# Side-chain substitutions in a minibinder against MinC

The starting design is a helical minibinder of 67 residues, modelled against the probable septum site-determining protein MinC from Dethiosulfovibrio salsuginis. All structures and binding outcomes here are computed, and none is measured.

Target sequence: MTNKQTGAVLLKGSGNGLRLIIPDDVPIDKVIEDARLLLKEASAMVSGMDIIVDTGTRPVDEQELVFLLQRLIWGESLKVSFWRCENSAARDLISNSGFKLEFPPAQIDSQDYDALVIDRSLRSGQRISHPGDVLVMGNVHDGAEVSATGNVCVFGRLSGVVHAGADGDDRRFITADNFNARQIRIGNKVSNDVDLSDHSWWGRPVIISVERGSFQITERK

Starting binder: MRLIEVAIRYLERRVRDLPPAVSEYFRRRLERLRRRARQFRHPSEEQEMYLMEILMELVREFRRFRQ

The binder lies across strands and loops of the target. From helix 1, Leu3 meets target Asp133, Leu135 and Cys153, Tyr10 covers Val117 and Met137, and both Tyr10 and Arg14 engage Asp119. From helix 3, Met49, Met52, Leu55, Met56 and Val59 cover a hydrophobic surface that includes target Phe155, Phe173 and Ile207.

Each step alters the baseline, meaning the best design up to that point, and is compared with it. All substitutions are in the binder.

## p.Tyr50Glu/p.Glu53Tyr

The p.Tyr50Glu/p.Glu53Tyr variant is predicted to perform far better than the starting design. In helix 3, Glu53 touches target Ile207 and makes a backbone hydrogen bond with Arg220. Tyr53 spreads across target Pro205 to Ile207 and Thr218 to Arg220, hydrogen-bonding to the backbone of Ile207 and Thr218, and the binder repositions.

Position 50 has no lasting contact in either form. A ring that covers nonpolar surface and carries a hydroxyl is thus the likelier source of the gain, though the substitutions are not separated. Both enter the baseline.

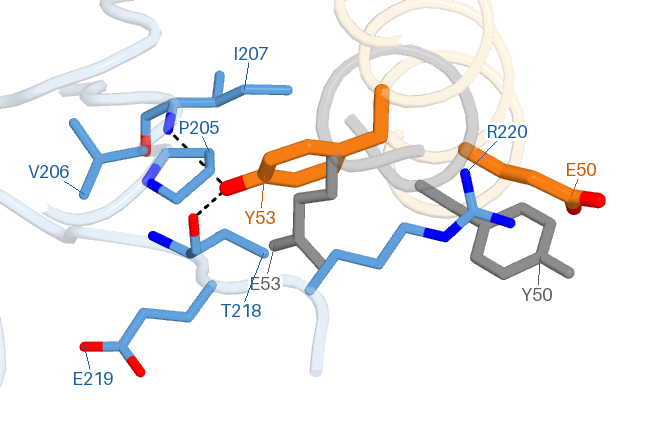
Binder p.Glu53Tyr and p.Tyr50Glu with target Pro205 to Ile207 and Thr218 to Arg220, showing old side chains in gray, new ones in orange and target residues in blue. Throughout, dashed lines are the polar contacts of just the one model drawn; the discussion ignores those that don't recur across predictions.

## p.Arg2Tyr/p.Tyr53Val

The substitutions p.Arg2Tyr/p.Tyr53Val are expected to make the design bind worse. Val53 keeps only target Arg220, and binder Met56 leaves target Phe155 as the binder moves. In helix 1, Tyr2 exchanges target Tyr113 for Asp112, Asp114 and Ala115. Valine probably lacks the reach to replace the ring, and it has no hydroxyl. The baseline stands.

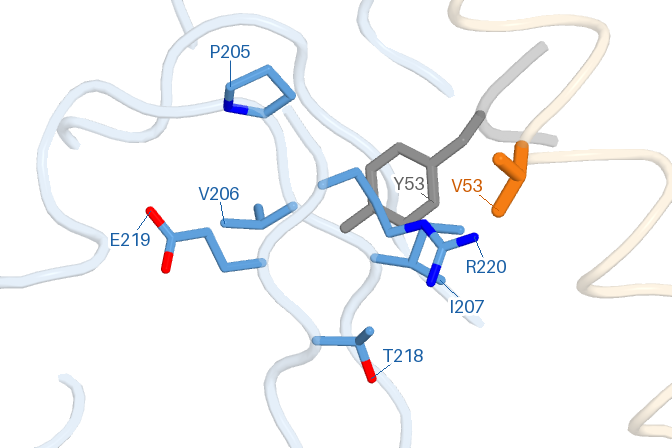
Binder p.Tyr53Val with target Pro205 to Ile207 and Thr218 to Arg220.

## p.Leu3Ala/p.Tyr53Gly

After p.Leu3Ala/p.Tyr53Gly, predicted affinity is lower. Ala3 retains target Asp133 but loses Leu135 and Cys153, while Gly53 only grazes Ile207 and Arg220. The binder settles differently and picks up contacts with target Arg171, Phe173 and Cys153, which apparently do not make up for the two missing side chains. Neither substitution is kept.

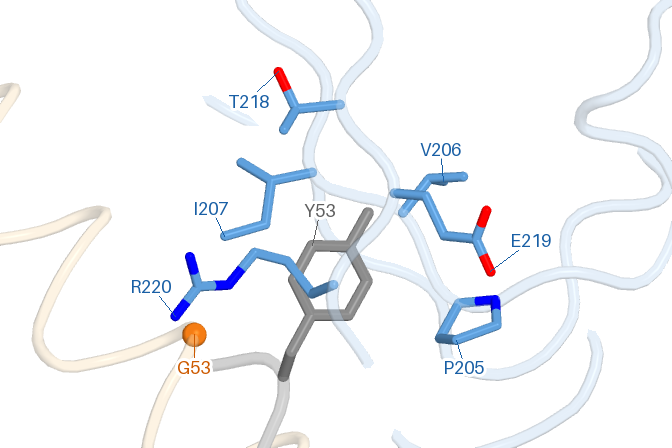
Binder p.Tyr53Gly with target Pro205 to Ile207 and Thr218 to Arg220.

## p.Arg2Ile/p.Tyr53Glu

Set against the baseline, the p.Arg2Ile/p.Tyr53Glu variant is a far weaker binder in the model. The restored Glu53 contacts only target Arg220, and Ile2 merely brushes Tyr113 and its neighbours. This fits a need for tyrosine's breadth at position 53, although Ile2 may share the cost. The pair is discarded.

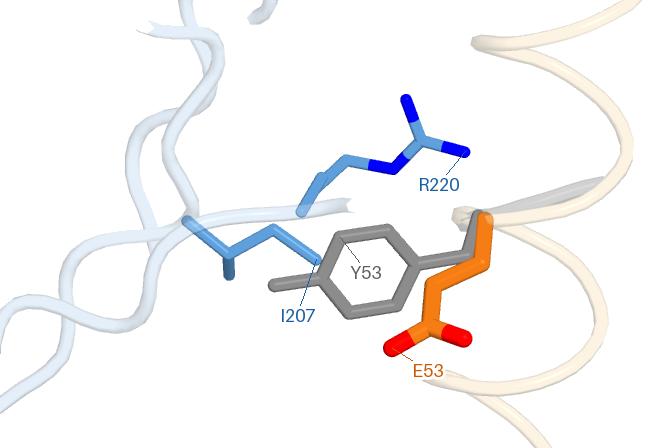
Binder p.Tyr53Glu with target Ile207 and Arg220, the old binder overlaid on the new pose.

## p.Tyr10Val/p.Ile54Met

The model indicates that p.Tyr10Val/p.Ile54Met greatly weakens the interface. Val10 still meets target Val117 and Met137, but gives up both the packing and the hydrogen bond with Asp119. Position 54, in helix 3, has no steady contact before or after. A short nonpolar side chain at position 10 seems to serve only part of this mixed patch. The baseline is unchanged.

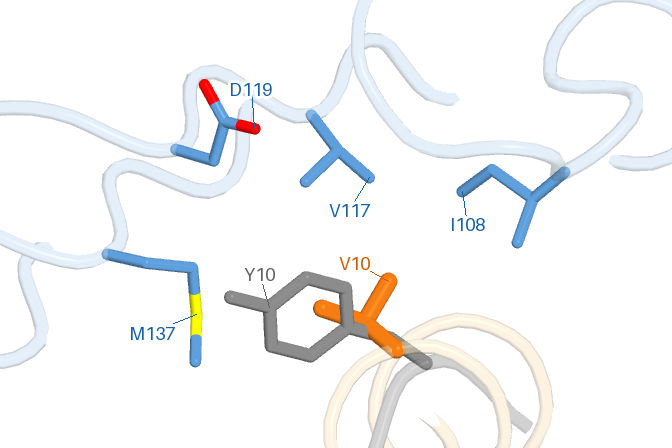
Binder p.Tyr10Val with target Ile108, Val117, Asp119 and Met137.

## p.Arg2Lys/p.Tyr10Trp/p.Arg14Lys

Against the baseline, p.Arg2Lys/p.Tyr10Trp/p.Arg14Lys wins on predicted affinity. Trp10 preserves tyrosine's contacts with target Val117, Asp119 and Met137, including the hydrogen bond, and Lys14 preserves the salt bridge to Asp119. Lys2 drops Tyr113 and only skims Asp112. The larger indole may cover the patch more fully, but the contacts do not reveal the source of the gain. All three are carried forward.

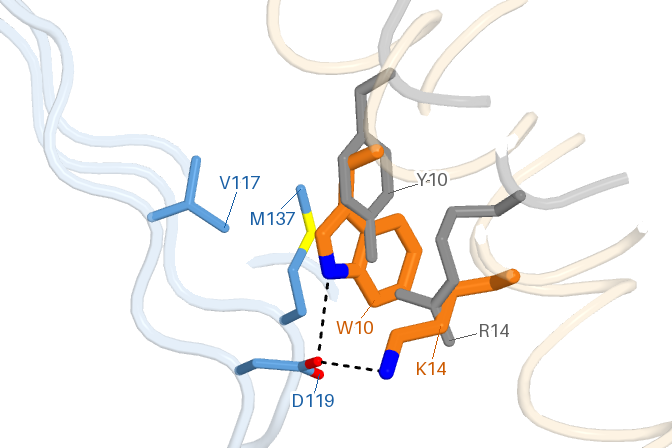
Binder p.Tyr10Trp and p.Arg14Lys with target Val117, Asp119 and Met137.

## p.Ala7Val/p.Trp10Glu/p.Gln39Ala

The p.Ala7Val/p.Trp10Glu/p.Gln39Ala variant is predicted to perform far worse than the baseline. Glu10 keeps only target Val117 and brings a negative charge to a position that faces Asp119. In helix 1, Val7 presses against target Leu135 and Phe155, where alanine lightly touches Leu135 and Met137, and binder Leu55 loses Phe155. Position 39, in helix 2, makes no steady contact. Loss of the ring, repulsion and crowding may all contribute, and nothing is retained.

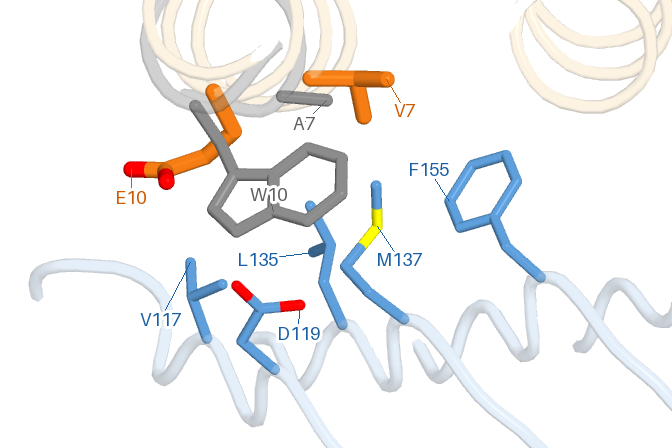
Binder p.Trp10Glu and p.Ala7Val with target Val117, Asp119, Leu135, Met137 and Phe155.

## p.Ala7Leu/p.Glu45Leu

With p.Ala7Leu/p.Glu45Leu, the design is expected to bind far worse. Leu7 reaches target Met137 and Phe155. In helix 3, Leu45 trades an unfavorable approach to target Glu211 for contact with Phe173. Both look helpful locally, yet binder Leu3, Trp10 and Met49 lose target Cys153, Val117 and Thr218, respectively. The added bulk may disturb how the helices seat. The baseline holds.

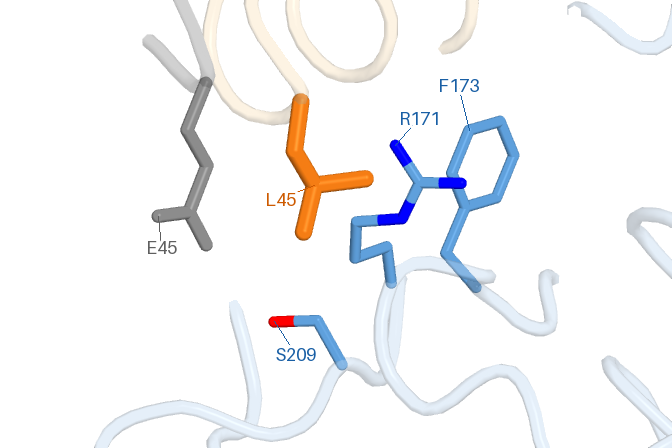
Binder p.Glu45Leu with target Arg171, Phe173 and Ser209, the old binder overlaid on the new pose.

## p.Phe26Leu/p.Ile54Gln

After p.Phe26Leu/p.Ile54Gln, computed affinity is higher. Position 26, in helix 2, has no stable target contact, and position 54 only grazes target Arg220 in either form. Elsewhere, binder Arg66 gains a salt bridge to target Asp119, Lys2 meets Tyr113, and Val6 moves from Ala115 to Tyr113. The effect seems indirect, perhaps through the packing of the binder's own helices. Both substitutions join the baseline.

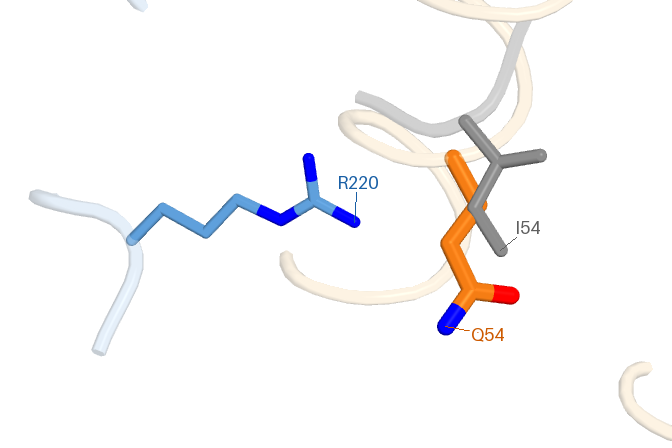
Binder p.Ile54Gln with target Arg220.

## p.Leu3Ala/p.Gln39Ala/p.Tyr53Gly

Relative to the baseline, p.Leu3Ala/p.Gln39Ala/p.Tyr53Gly is a far weaker predicted binder. Ala3 loses target Leu135, Asn151 and Cys153, along with a backbone hydrogen bond to Tyr113. Gly53 forfeits the ring's packing and its hydrogen bonds to Ile207 and Thr218, while position 39 stays off the interface. The binder again moves, which suggests that Leu3 and Tyr53 help fix its placement. The variant is set aside.

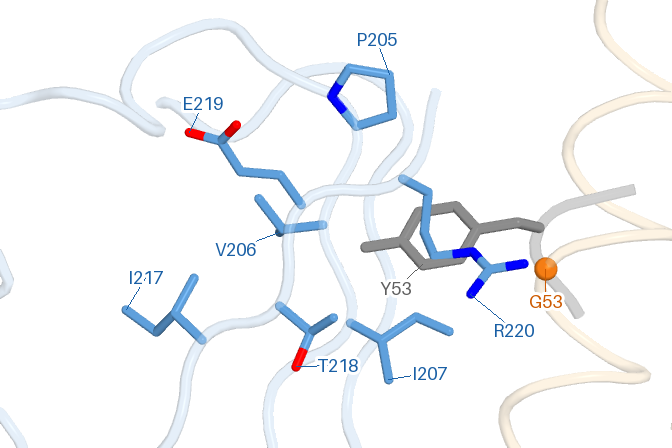
Binder p.Tyr53Gly with target Pro205 to Ile207 and Ile217 to Arg220.

## p.Lys2Glu/p.Met49Glu

According to the model, p.Lys2Glu/p.Met49Glu weakens the interface. Glu2 loses target Tyr113, possibly because the flanking Asp112 and Asp114 repel it. In helix 3, Glu49 keeps target Ile207 but loses Thr218, and a carboxylate is probably a poorer partner than methionine for that largely nonpolar surface. Neither is adopted.

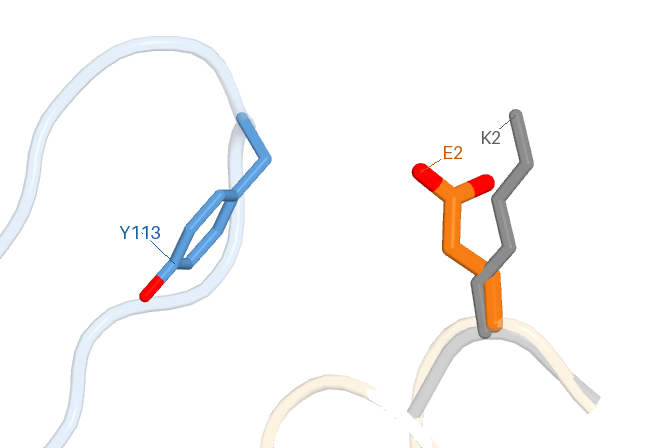
Binder p.Lys2Glu with target Tyr113.

## p.Lys2Ser/p.Leu3Ser/p.Met56Tyr

Against the baseline, p.Lys2Ser/p.Leu3Ser/p.Met56Tyr loses heavily on predicted affinity. The model cannot place this variant reliably, so its contacts are unknown. The serines remove side chains that meet target Tyr113, Leu135 and Cys153. A rigid tyrosine may also fit poorly where flexible Met56 lies among target Phe155, Thr175 and Pro205. The baseline remains.

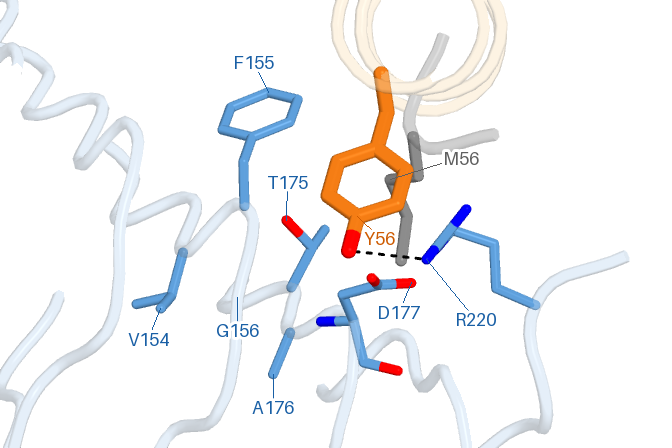
Binder p.Met56Tyr with target Val154 to Gly156, Thr175 to Asp177 and Arg220.

## p.Ala7Phe/p.Glu46Gln/p.Gln54Met

The p.Ala7Phe/p.Glu46Gln/p.Gln54Met variant is predicted to perform far worse than the baseline. Again, no trustworthy binding arrangement emerges. In the baseline, Ala7 just reaches target Leu135, Gln54 just reaches Arg220, and Glu46 in helix 3 has no steady contact. Crowding by Phe7 would fit the results with valine and leucine, but none of these is tested alone. The substitutions are dropped.

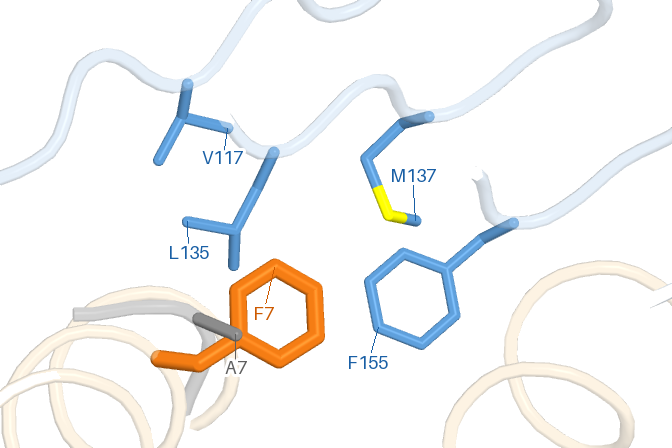
Binder p.Ala7Phe with target Val117, Leu135, Met137 and Phe155.

## p.Leu33Ile/p.Glu45Met

The pair p.Leu33Ile/p.Glu45Met is expected to make the design bind worse. Met45 removes the like-charge approach to target Glu211 and meets Arg171, Phe173 and Ser209, while position 33 in helix 2 stays off the interface. However, binder Trp10 loses target Val117 and Leu55 loses Phe155. As with Leu45, the new contacts may come at the expense of existing ones, though Ile33 could also alter the fold. The baseline is retained.

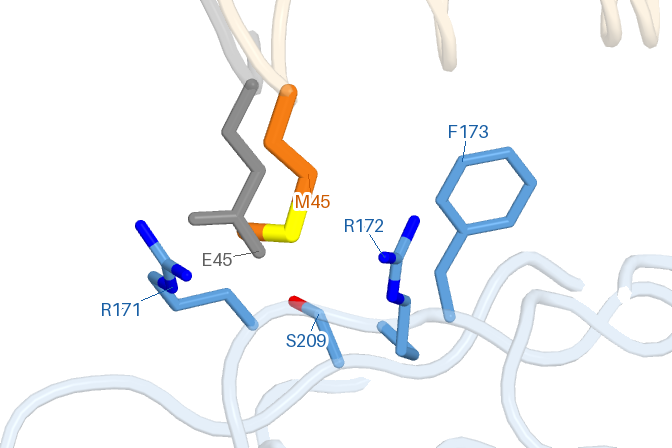
Binder p.Glu45Met with target Arg171 to Phe173 and Ser209, the old binder overlaid on the new pose.

## p.Leu3Ala/p.Glu45Met

After p.Leu3Ala/p.Glu45Met, predicted affinity is far lower. Ala3 keeps target Asp133 and Leu135 but loses Asn151, Cys153 and the backbone hydrogen bond to Tyr113. Met45 meets target Arg171 and Ser209, and the binder shifts, pulling Lys2 and Val6 off Tyr113. The loss exceeds that of the other Met45 variant, which suggests that Leu3 matters even with Tyr53 present. The pair is not kept.

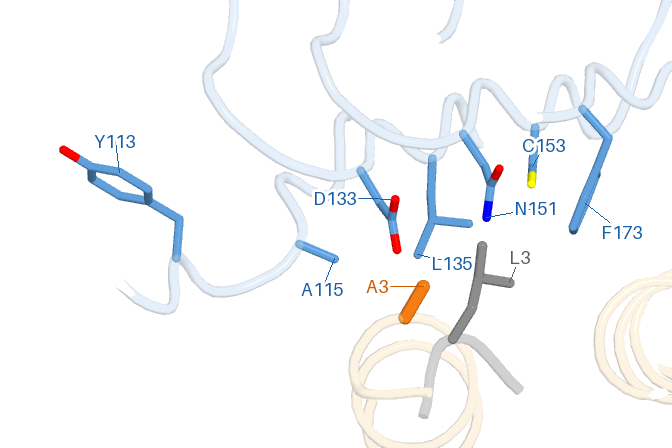
Binder p.Leu3Ala with target Tyr113, Ala115, Asp133, Leu135, Asn151, Cys153 and Phe173.

## The final design

The best design carries p.Arg2Lys/p.Tyr10Trp/p.Arg14Lys/p.Phe26Leu/p.Tyr50Glu/p.Glu53Tyr/p.Ile54Gln. It is predicted to bind far better than the start, and its interface is modelled with confidence.

Final binder: MKLIEVAIRWLERKVRDLPPAVSEYLRRRLERLRRRARQFRHPSEEQEMELMYQLMELVREFRRFRQ

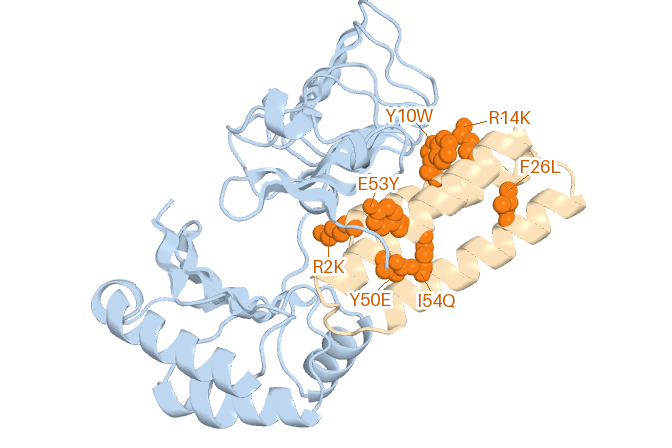
The final complex, with the target in pale blue, the binder in pale orange and side chains that differ from the start as orange spheres.

## What the target wants from a binder

The predictions favor three anchors on the binder. Position 53 suits tyrosine, which spans the target segments around Ile207 and Thr218 and hydrogen-bonds to their backbone. Position 10 suits tryptophan or tyrosine over target Val117, Asp119 and Met137. Position 3 suits leucine against target Leu135 and Cys153.

Around these, the favored design keeps Met49, Met52, Leu55, Met56 and Val59 over the hydrophobic surface of target Phe155, Phe173 and Ile207. Binder Lys14 and Arg66 pair with target Asp119, Glu50 and Glu57 pair with target Arg220, and Arg63 hydrogen-bonds to the backbone of target Phe155.

The predictions disfavor shrinking the anchors, enlarging Ala7, and placing glutamate at binder positions 2, 10, 49 or 53. Hydrophobic replacements for Glu45 also appear only in variants with weaker predicted binding, despite adding contacts. Every step combines substitutions, so each of these preferences is an inference, best supported where it recurs, as at positions 3, 7, 10 and 53.